# Fitting a minibinder to a tetratricopeptide repeat protein

A phenylalanine sits amid the helices of this binding site, with isoleucines and polar side chains around it. It belongs to the target, a tetratricopeptide repeat protein from Allobacillus, which an 87-residue minibinder meets with two helices. All structures and binding effects here come from computation, not measurement.

Target sequence: MEEQLNQAMTLRENGELNKSKSLLVELAEIYPFYASINYECAQSLMLVGKESEAVPYFEQALRLGLPSEALADTYIYLSQGYQVIGDQERAIEAFQKGNQLKQEQNKLEQHQRAVDANKVTE

Starting binder: SAEIRARLIAAMAEFFAPLREYQLLEAREAAEAAAEAGSEEEEEESERDRERMEELQDLLEYYMMEADELFEELRREEEEEEEEEER

The predicted pose of the binder on its target:
Amino acid sequence: MEEQLNQAMTLRENGELNKSKSLLVELAEIYPFYASINYECAQSLMLVGKESEAVPYFEQALRLGLPSEALADTYIYLSQGYQVIGDQERAIEAFQKGNQLKQEQNKLEQHQRAVDANKVTE
Amino acid sequence: SAEIRARLIAAMAEFFAPLREYQLLEAREAAEAAAEAGSEEEEEESERDRERMEELQDLLEYYMMEADELFEELRREEEEEEEEEER
Repeated sequence: MEEQLNQAMTLRENGELNKSKSLLVELAEIYPFYASINYECAQSLMLVGKESEAVPYFEQALRLGLPSEALADTYIYLSQGYQVIGDQERAIEAFQKGNQLKQEQNKLEQHQRAVDANKVTE
Repeated sequence: SAEIRARLIAAMAEFFAPLREYQLLEAREAAEAAAEAGSEEEEEESERDRERMEELQDLLEYYMMEADELFEELRREEEEEEEEEER
């Protein structure tokens, strides 16, 4: 599992986006209960222009639990997928959640920057 | 209302177009960073990509703020409808 995931990430980094996507789709079928695999599979589908196909993988990743730093982007990508599907209500809801999370992240980053600045002036 | 939702869909479409370009540039930057040997041409291309990504980030922020204003209008309208229904 980890070797194949690393191989898929290497393929993406080398610009072989379709090969990376094909491997990640296979991995998500074999290991459906890892949030990271579903997230990366969805990301690969987005990168090759298959946004509607990414939707169920983003949804599964959210159900399994993602780190807070990935949540905002996931909802934004999910909203894009819903719009391609034609589900405007879900697209709007997901986009709003993504926006809210981005604002929360910005507040945390501003606070941390102020804390770091104070440490530097010690 | 349907009008505010139509404006939201349009604003989201304006956001998604530069977002897609940003995603593709980000993947290309990762591919270029993974290459052991870079030519002068590849390095110039990578610099242009990073400059474009910065421009896209500003644009994405602009459209996200526009969408936030529309979300506030939609929320306010829903509150007005609920108050009328309770009368």

Each round alters the working design, the best so far, and its substitutions carry forward only where stated. Residues are the binder's unless marked as the target's.

## Contacts along both helices

Problem 1. On helix 1, Ala13 grazes target Gln83 and Gln23 rests on target Tyr77. How does Ala13Pro/Gln23Met affect the thermodynamic favourability of binding?

Solution. It is predicted to go down. Pro13 presses on target Gln83 and Met23 adds target Leu47, but Met12 and Phe16 lose some packing. Proline may disturb the helix carrying them.

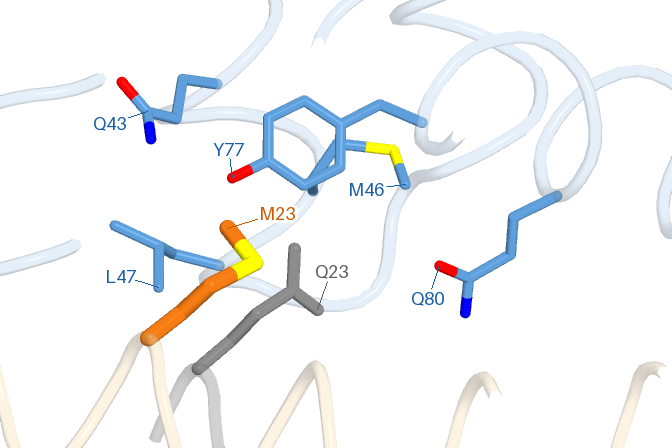
Gln23Met near target Leu47 and Tyr77, with the old side chain gray, the new orange and target residues blue. Dashes in these pictures mark polar contacts in a single prediction; only those that persist from model to model count as bonds in the text.

Problem 2. Ile9 lies against target Gln88 and Ile92, Gln23 meets target Tyr77, and Glu61 on helix 2 has no steady partner. Does Ile9Leu/Gln23Asp/Glu61Gln improve complementarity?

Solution. Yes, predicted binding improves, and this becomes the working design. Leu9 keeps the same partners, Asp23 hydrogen-bonds to target Tyr77, and Gln61 brushes target Asn106. A carboxylate suits a tyrosine hydroxyl, though no substitution can claim the gain alone.

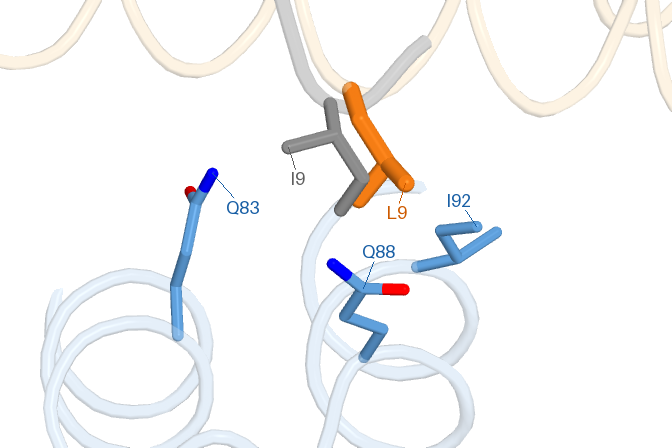
Ile9Leu beside target Gln83, Gln88 and Ile92.

Problem 3. Ala34 on helix 1 lacks steady contact, while Phe71 on helix 2 covers target Ile92, Phe95 and Gln96. Would you judge Ala34Val/Phe71Tyr a better or a worse binder?

Solution. A better binder, as modelled, and both substitutions stay. Val34 grazes target Glu13, Tyr71 gives up target Phe95, and Leu8 settles onto target Ile92. Tyrosine may suit this partly polar patch, but the cause is not isolated.

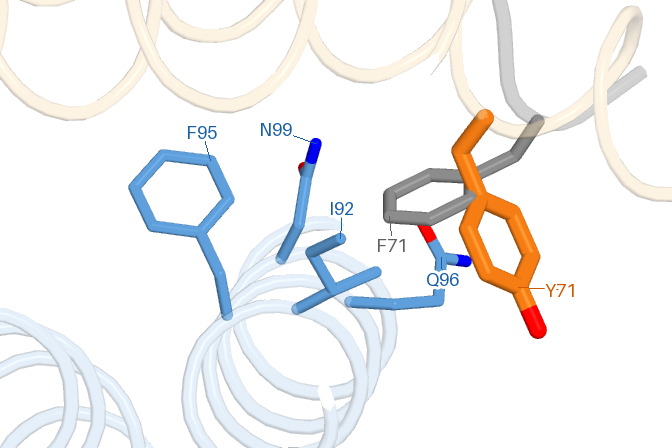
Phe71Tyr beside target Ile92, Phe95 and Gln96.

## Around the target's phenylalanine

Problem 4. Phe16 on helix 1 lies against target Ser79, Gln80 and Phe95, and Tyr71 against target Ile92 and Gln96. Imagine the working design with Phe16Gln/Tyr71Phe. How would its affinity compare?

Solution. Predicted affinity is lower. Phe71 regains target Phe95, but Gln16 holds only target Gln80. Losing the ring at 16 plausibly leaves the centre underfilled.

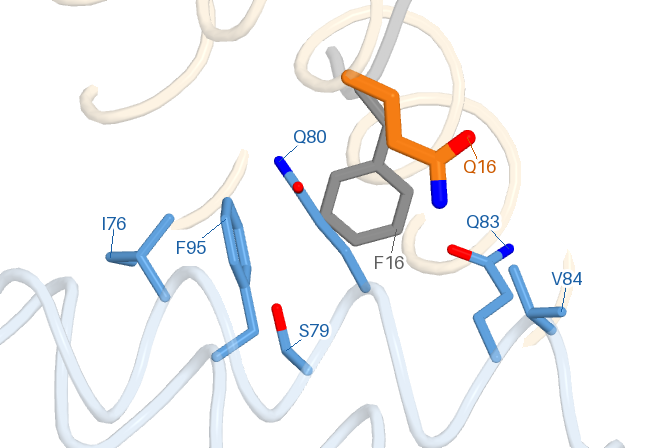
Phe16Gln among target Ser79, Gln80 and Phe95.

Problem 5. Met64 on helix 2 touches target Asn99 and hydrogen-bonds to it through the binder's backbone; Tyr71 covers target Ile92 and Gln96. What does Met64Val/Tyr71Asp do to the favourability of binding?

Solution. It is predicted to fall steeply. Val64 loses the hydrogen bond, and Asp71 loses target Ile92. A short, charged side chain probably covers isoleucine poorly, and valine is less comfortable in helices.

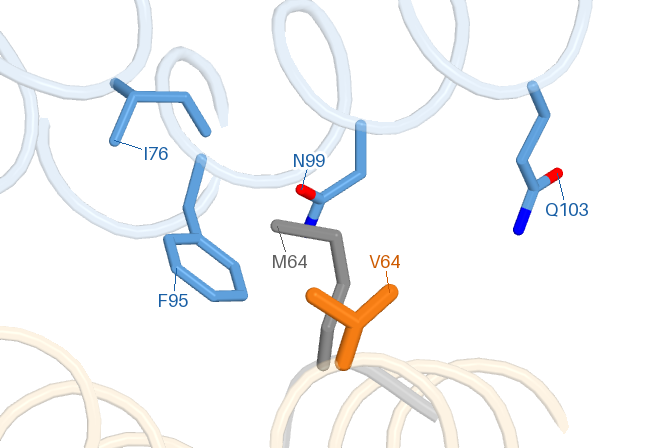
Met64Val near target Phe95 and Asn99.

Problem 6. Met12 nestles against target Ala91, Ile92 and Phe95, Leu19 against target Tyr77, and Met64 against target Asn99. Does Met12Phe/Leu19Phe/Met64Leu improve the fit?

Solution. No, modelled binding worsens greatly. Phe12 trades target Ala91 and Ile92 for target Ser79 and Gln83. Phe19 and Leu64 gain neighbours, but Phe16 loses target Ser79 and Phe95, and Asp23 nears the like-charged target Asp73. The added rings may push helix 1 out of place.

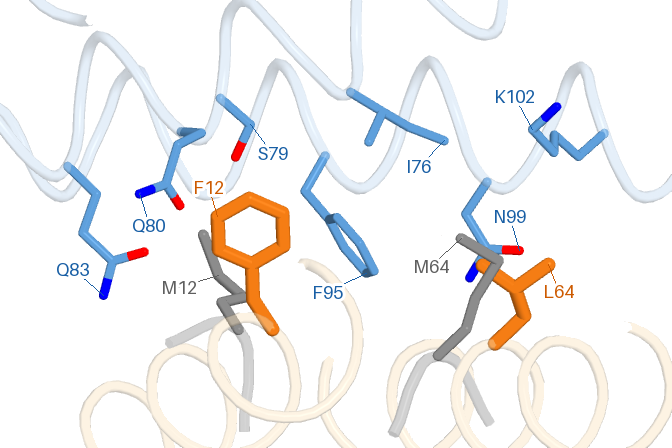
Met12Phe/Met64Leu with target Ser79, Gln83, Phe95 and Asn99.

Problem 7. Phe16 touches target Ser79, Gln80 and Phe95, and Ala67 meets the same target ring from helix 2. Can you assess whether Phe16Leu/Ala67Val makes a better or a worse binder?

Solution. A far worse binder, by prediction. Val67 keeps its partner, but Leu16 leaves target Ser79 and Phe95 for target Glu51. A new salt bridge from Arg20 to that glutamate apparently cannot offset lost aromatic packing or possible crowding by valine.

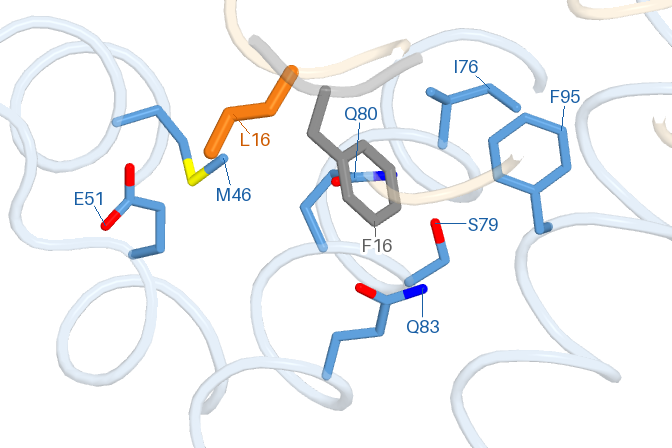
Phe16Leu near target Glu51, Gln80 and Phe95.

## The rim and the core

Problem 8. Arg5, early in helix 1, leans on target Ile92, while Asp68 skims target Gln96, Asn99 and Gln103. Picture a version differing only by Arg5Lys/Asp68Leu. How does its affinity compare?

Solution. Computed affinity is roughly unchanged. Lys5 adds a salt bridge to target Glu89, and Leu68 remains marginal. Water may compete with such a charge pair, leaving little net gain.

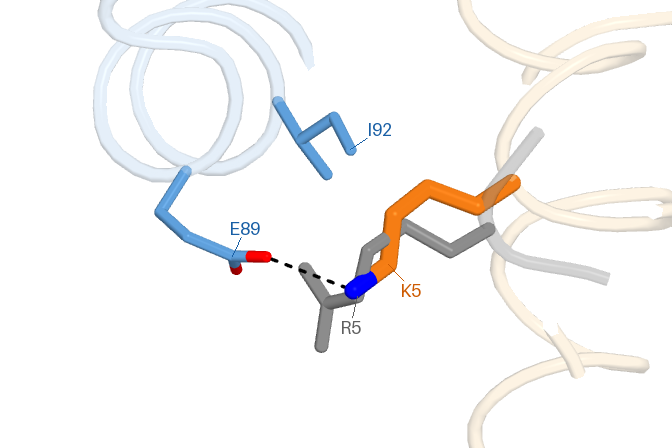
Arg5Lys beside target Glu89 and Ile92.

Problem 9. Leu8 and Met12 share target Ile92, and Met12 also meets target Ala91 and Phe95. How does the favourability of binding respond to Leu8Tyr/Met12Tyr?

Solution. It drops sharply in the prediction. Tyr8 hydrogen-bonds to target Gln96 and Tyr12 to target Ser79, yet positions 12 and 71 both lose target Ile92. The rings probably disrupt packing worth more than the new bonds.

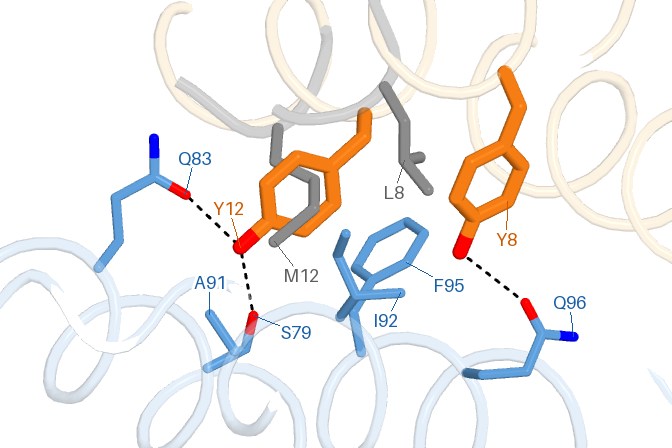
Leu8Tyr/Met12Tyr with target Ser79, Ile92 and Gln96.

Problem 10. Arg20 hydrogen-bonds to the backbone of target Met46 and Leu47, Asp23 bonds to target Tyr77, and Val34 grazes target Glu13. Does Arg20Ile/Asp23Asn/Val34Thr improve complementarity?

Solution. No, predicted binding worsens. Ile20 touches the same residues without hydrogen bonds, Asn23 keeps its bond, and Thr34 has no steady partner. Phe16 also slips off target Ser79 and Phe95, so arginine may help position the helix.

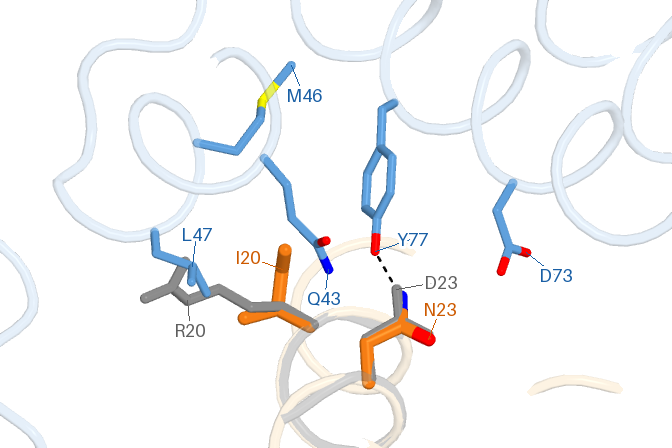
Arg20Ile/Asp23Asn near target Met46, Leu47 and Tyr77, with the old binder laid onto the new pose.

Problem 11. Leu9 touches target Gln88 and Ile92, Phe16 target Ser79, Gln80 and Phe95, and Tyr71 target Ile92 and Gln96. Would you call Leu9Arg/Phe16Tyr/Tyr71His a better or a worse binder?

Solution. A worse one, as computed. Arg9 hydrogen-bonds to target Gln88 and Tyr16 to target Ser79, but Arg9 and His71 both abandon target Ile92. Uncovering that hydrophobic side chain is a plausible cost.

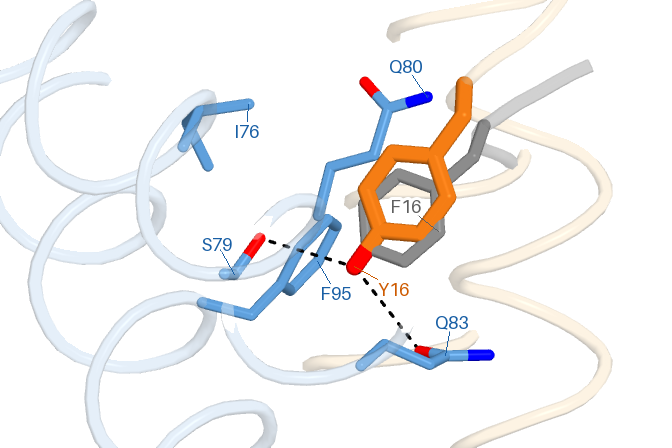
Phe16Tyr beside target Ser79, Gln80 and Phe95.

Problem 12. Met12 contacts target Ala91, Ile92 and Phe95, while Asp68 only skims target Gln96, Asn99 and Gln103. Suppose the working design carries Met12Leu/Asp68Leu. How would its affinity compare?

Solution. Expected affinity is much lower. Leu12 misses target Ala91, and Met64 loses its backbone bond to target Asn99. Since Asp68Leu appears tolerated in round 8, suspicion falls on Leu12, whose branched shape may not reach where flexible methionine does.

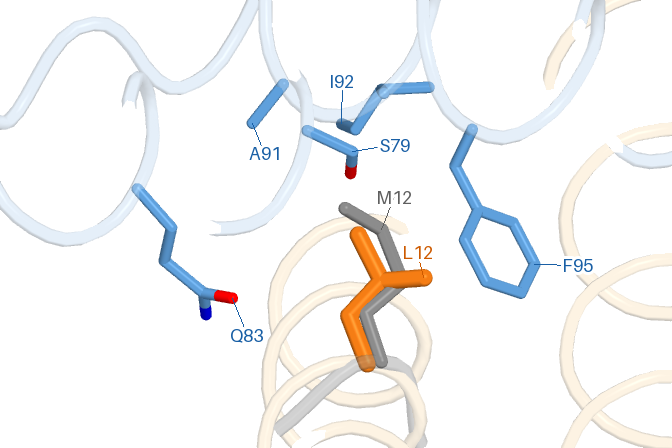
Met12Leu against target Ala91, Ile92 and Phe95.

Problem 13. Leu9 touches target Gln88 and Ile92, and its backbone bonds to target Gln83; Phe16 meets target Ser79, Gln80 and Phe95. How does Leu9Phe/Phe16Tyr affect the favourability of binding?

Solution. It is computed to go down. Phe9 loses the backbone bond, while Tyr16 hydrogen-bonds to target Ser79 and Gln83. Those bonds may not repay the cost of stripping water from the hydroxyl, although Phe9 could also be responsible.

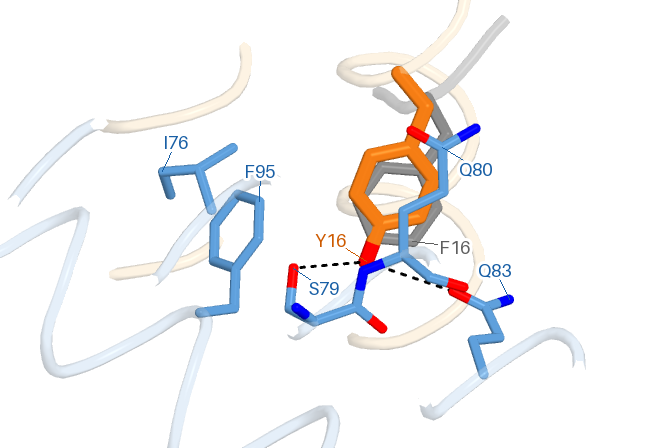
Phe16Tyr with target Ser79, Gln83 and Phe95.

Problem 14. Met12 sits on target Ala91, Ile92 and Phe95, Arg20 bonds to target Met46 and Leu47, and Tyr71 covers target Ile92 and Gln96. Does Met12Tyr/Arg20Thr/Tyr71His improve the fit?

Solution. No, predicted binding is far worse. The binder cannot be placed reliably, so no contacts are available to explain the loss.

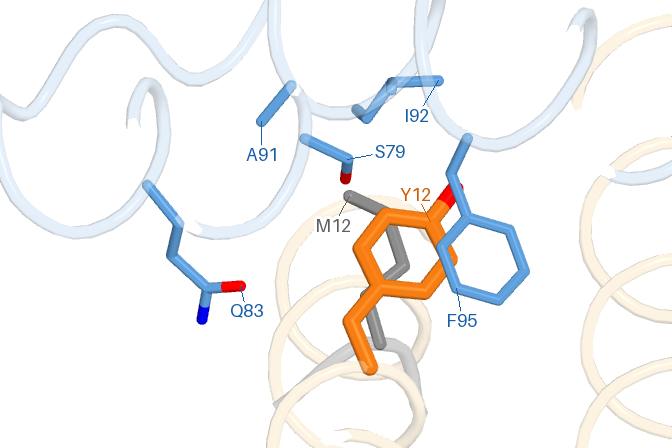
Met12Tyr near target Ala91, Ile92 and Phe95.

## From the target's Leu47 across to its Ile92

Problem 15. Ala27 on helix 1 just reaches target Glu13, and Asp68 brushes target Gln96, Asn99 and Gln103. In your assessment, does Ala27Val/Asp68Ser make a better or a worse binder?

Solution. A better binder, by prediction, and both substitutions join the working design. Val27 nestles against target Arg12 and Leu47, while Ser68 remains marginal. Valine plausibly fills spare room, though removing the charge at 68 may contribute.

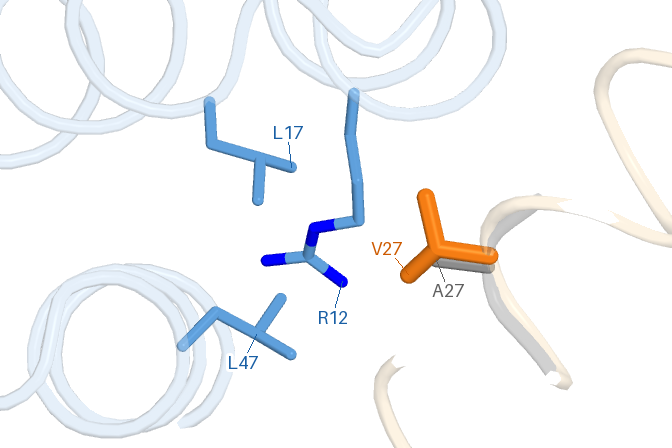
Ala27Val beside target Arg12, Leu17 and Leu47.

Problem 16. Arg5 rests on target Ile92, and Met65 on helix 2 has no steady target contact. Imagine changing only Arg5Lys/Met65Asn. How would affinity compare?

Solution. Modelled affinity is comparable. Lys5 again pairs with target Glu89 without evident benefit, and Asn65 stays off the interface.

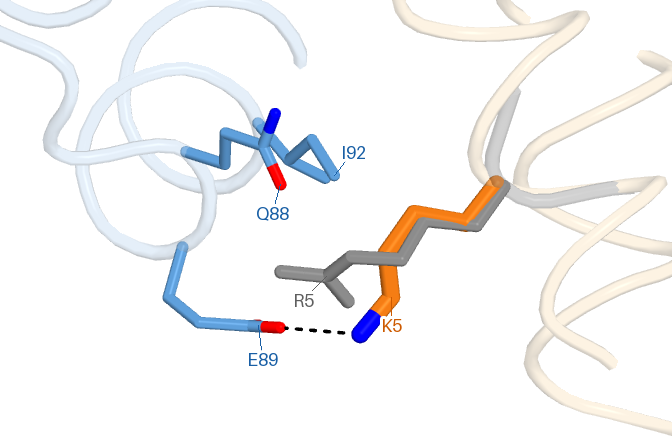
Arg5Lys near target Gln88, Glu89 and Ile92.

Problem 17. Arg5 meets target Ile92, and Ala13 lightly touches target Gln83. What happens to the favourability of binding with Arg5Lys/Ala13Ser?

Solution. It is essentially unaffected in the prediction. Lys5 forms its salt bridge and Ser13 hydrogen-bonds to target Gln83, while Asp23 loses packing against target Tyr77. The new polar contacts may merely replace bonds to water.

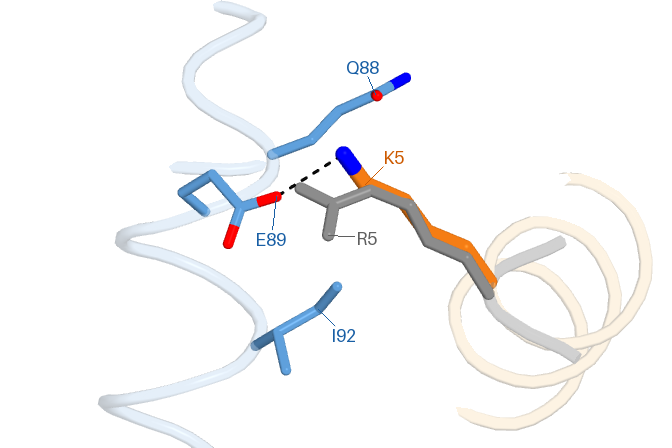
Arg5Lys with target Glu89 and Ile92.

Problem 18. Leu8 lies on target Ile92, and Met64 now touches target Ile76, Asn99 and Lys102. Does Leu8Ile/Met64Leu improve complementarity?

Solution. No, predicted binding is about the same. Ile8 keeps its partner, and Leu64 meets target Phe95 and Asn99 with the backbone bond intact. This tolerance suggests that the added rings are the likelier trouble in round 6.

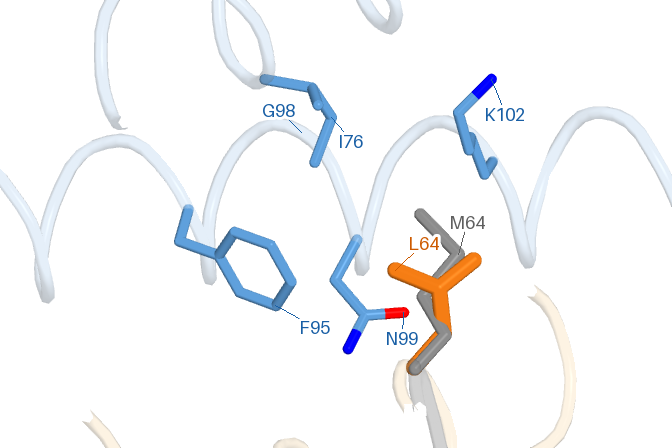
Met64Leu among target Ile76, Phe95, Asn99 and Lys102.

Problem 19. Leu8 touches target Ile92, and Phe16 target Ser79, Gln80 and Phe95. Would you expect Leu8Trp/Phe16Tyr to give a better or a worse binder?

Solution. A much worse binder, as modelled. Trp8 reaches target Phe95, which Tyr16 leaves while bonding to target Ser79 and Gln83. Leu9 loses target Ile92, and Met12 loses target Ala91. Bulky tryptophan may displace its neighbours.

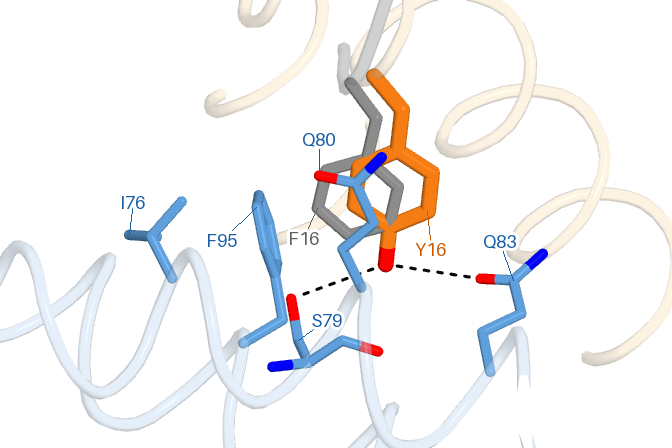
Phe16Tyr beside target Ser79, Gln80 and Gln83.

## The whole interface

The best design comes from round 15 and is predicted to bind far better than the start, with a confidently modelled interface. It carries Ile9Leu/Gln23Asp/Ala27Val/Ala34Val/Glu61Gln/Asp68Ser/Phe71Tyr.

Final binder: SAEIRARLLAAMAEFFAPLREYDLLEVREAAEAVAEAGSEEEEEESERDRERMEELQDLLQYYMMEASELYEELRREEEEEEEEEER

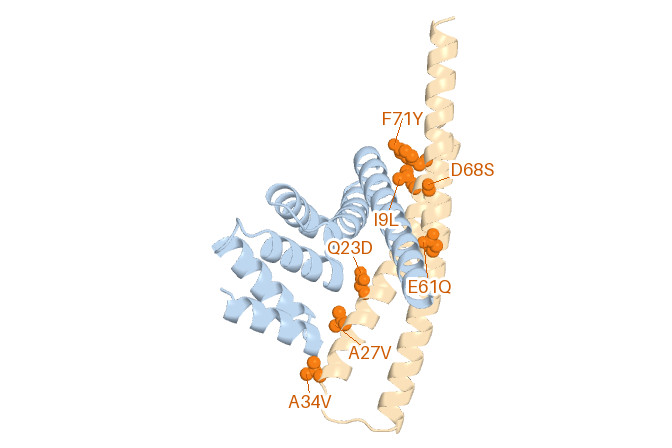
The final complex, with the target pale blue, the binder pale orange and side chains that differ from the start as orange spheres.

The predictions favour close hydrophobic cover of target Phe95 and Ile92. Flexible Met12 and aromatic Phe16 sit at the centre, with Phe15 and small Ala67 alongside, while Leu8, Leu9 and Tyr71 surround the target's isoleucine. Position 64 accepts methionine or leucine. Farther along helix 1, the favoured design has Arg20 bonding to the target's backbone, Asp23 bonding to target Tyr77, and a small hydrophobic valine at 27 against target Leu47. Positions 5, 65 and 68 appear more forgiving.

Because substitutions come in groups, these preferences are inferences. The predictions argue against replacing Met12 or Phe16, putting rings at 8, 9 or 19, placing proline within helix 1, and trading hydrophobic packing for extra hydrogen bonds.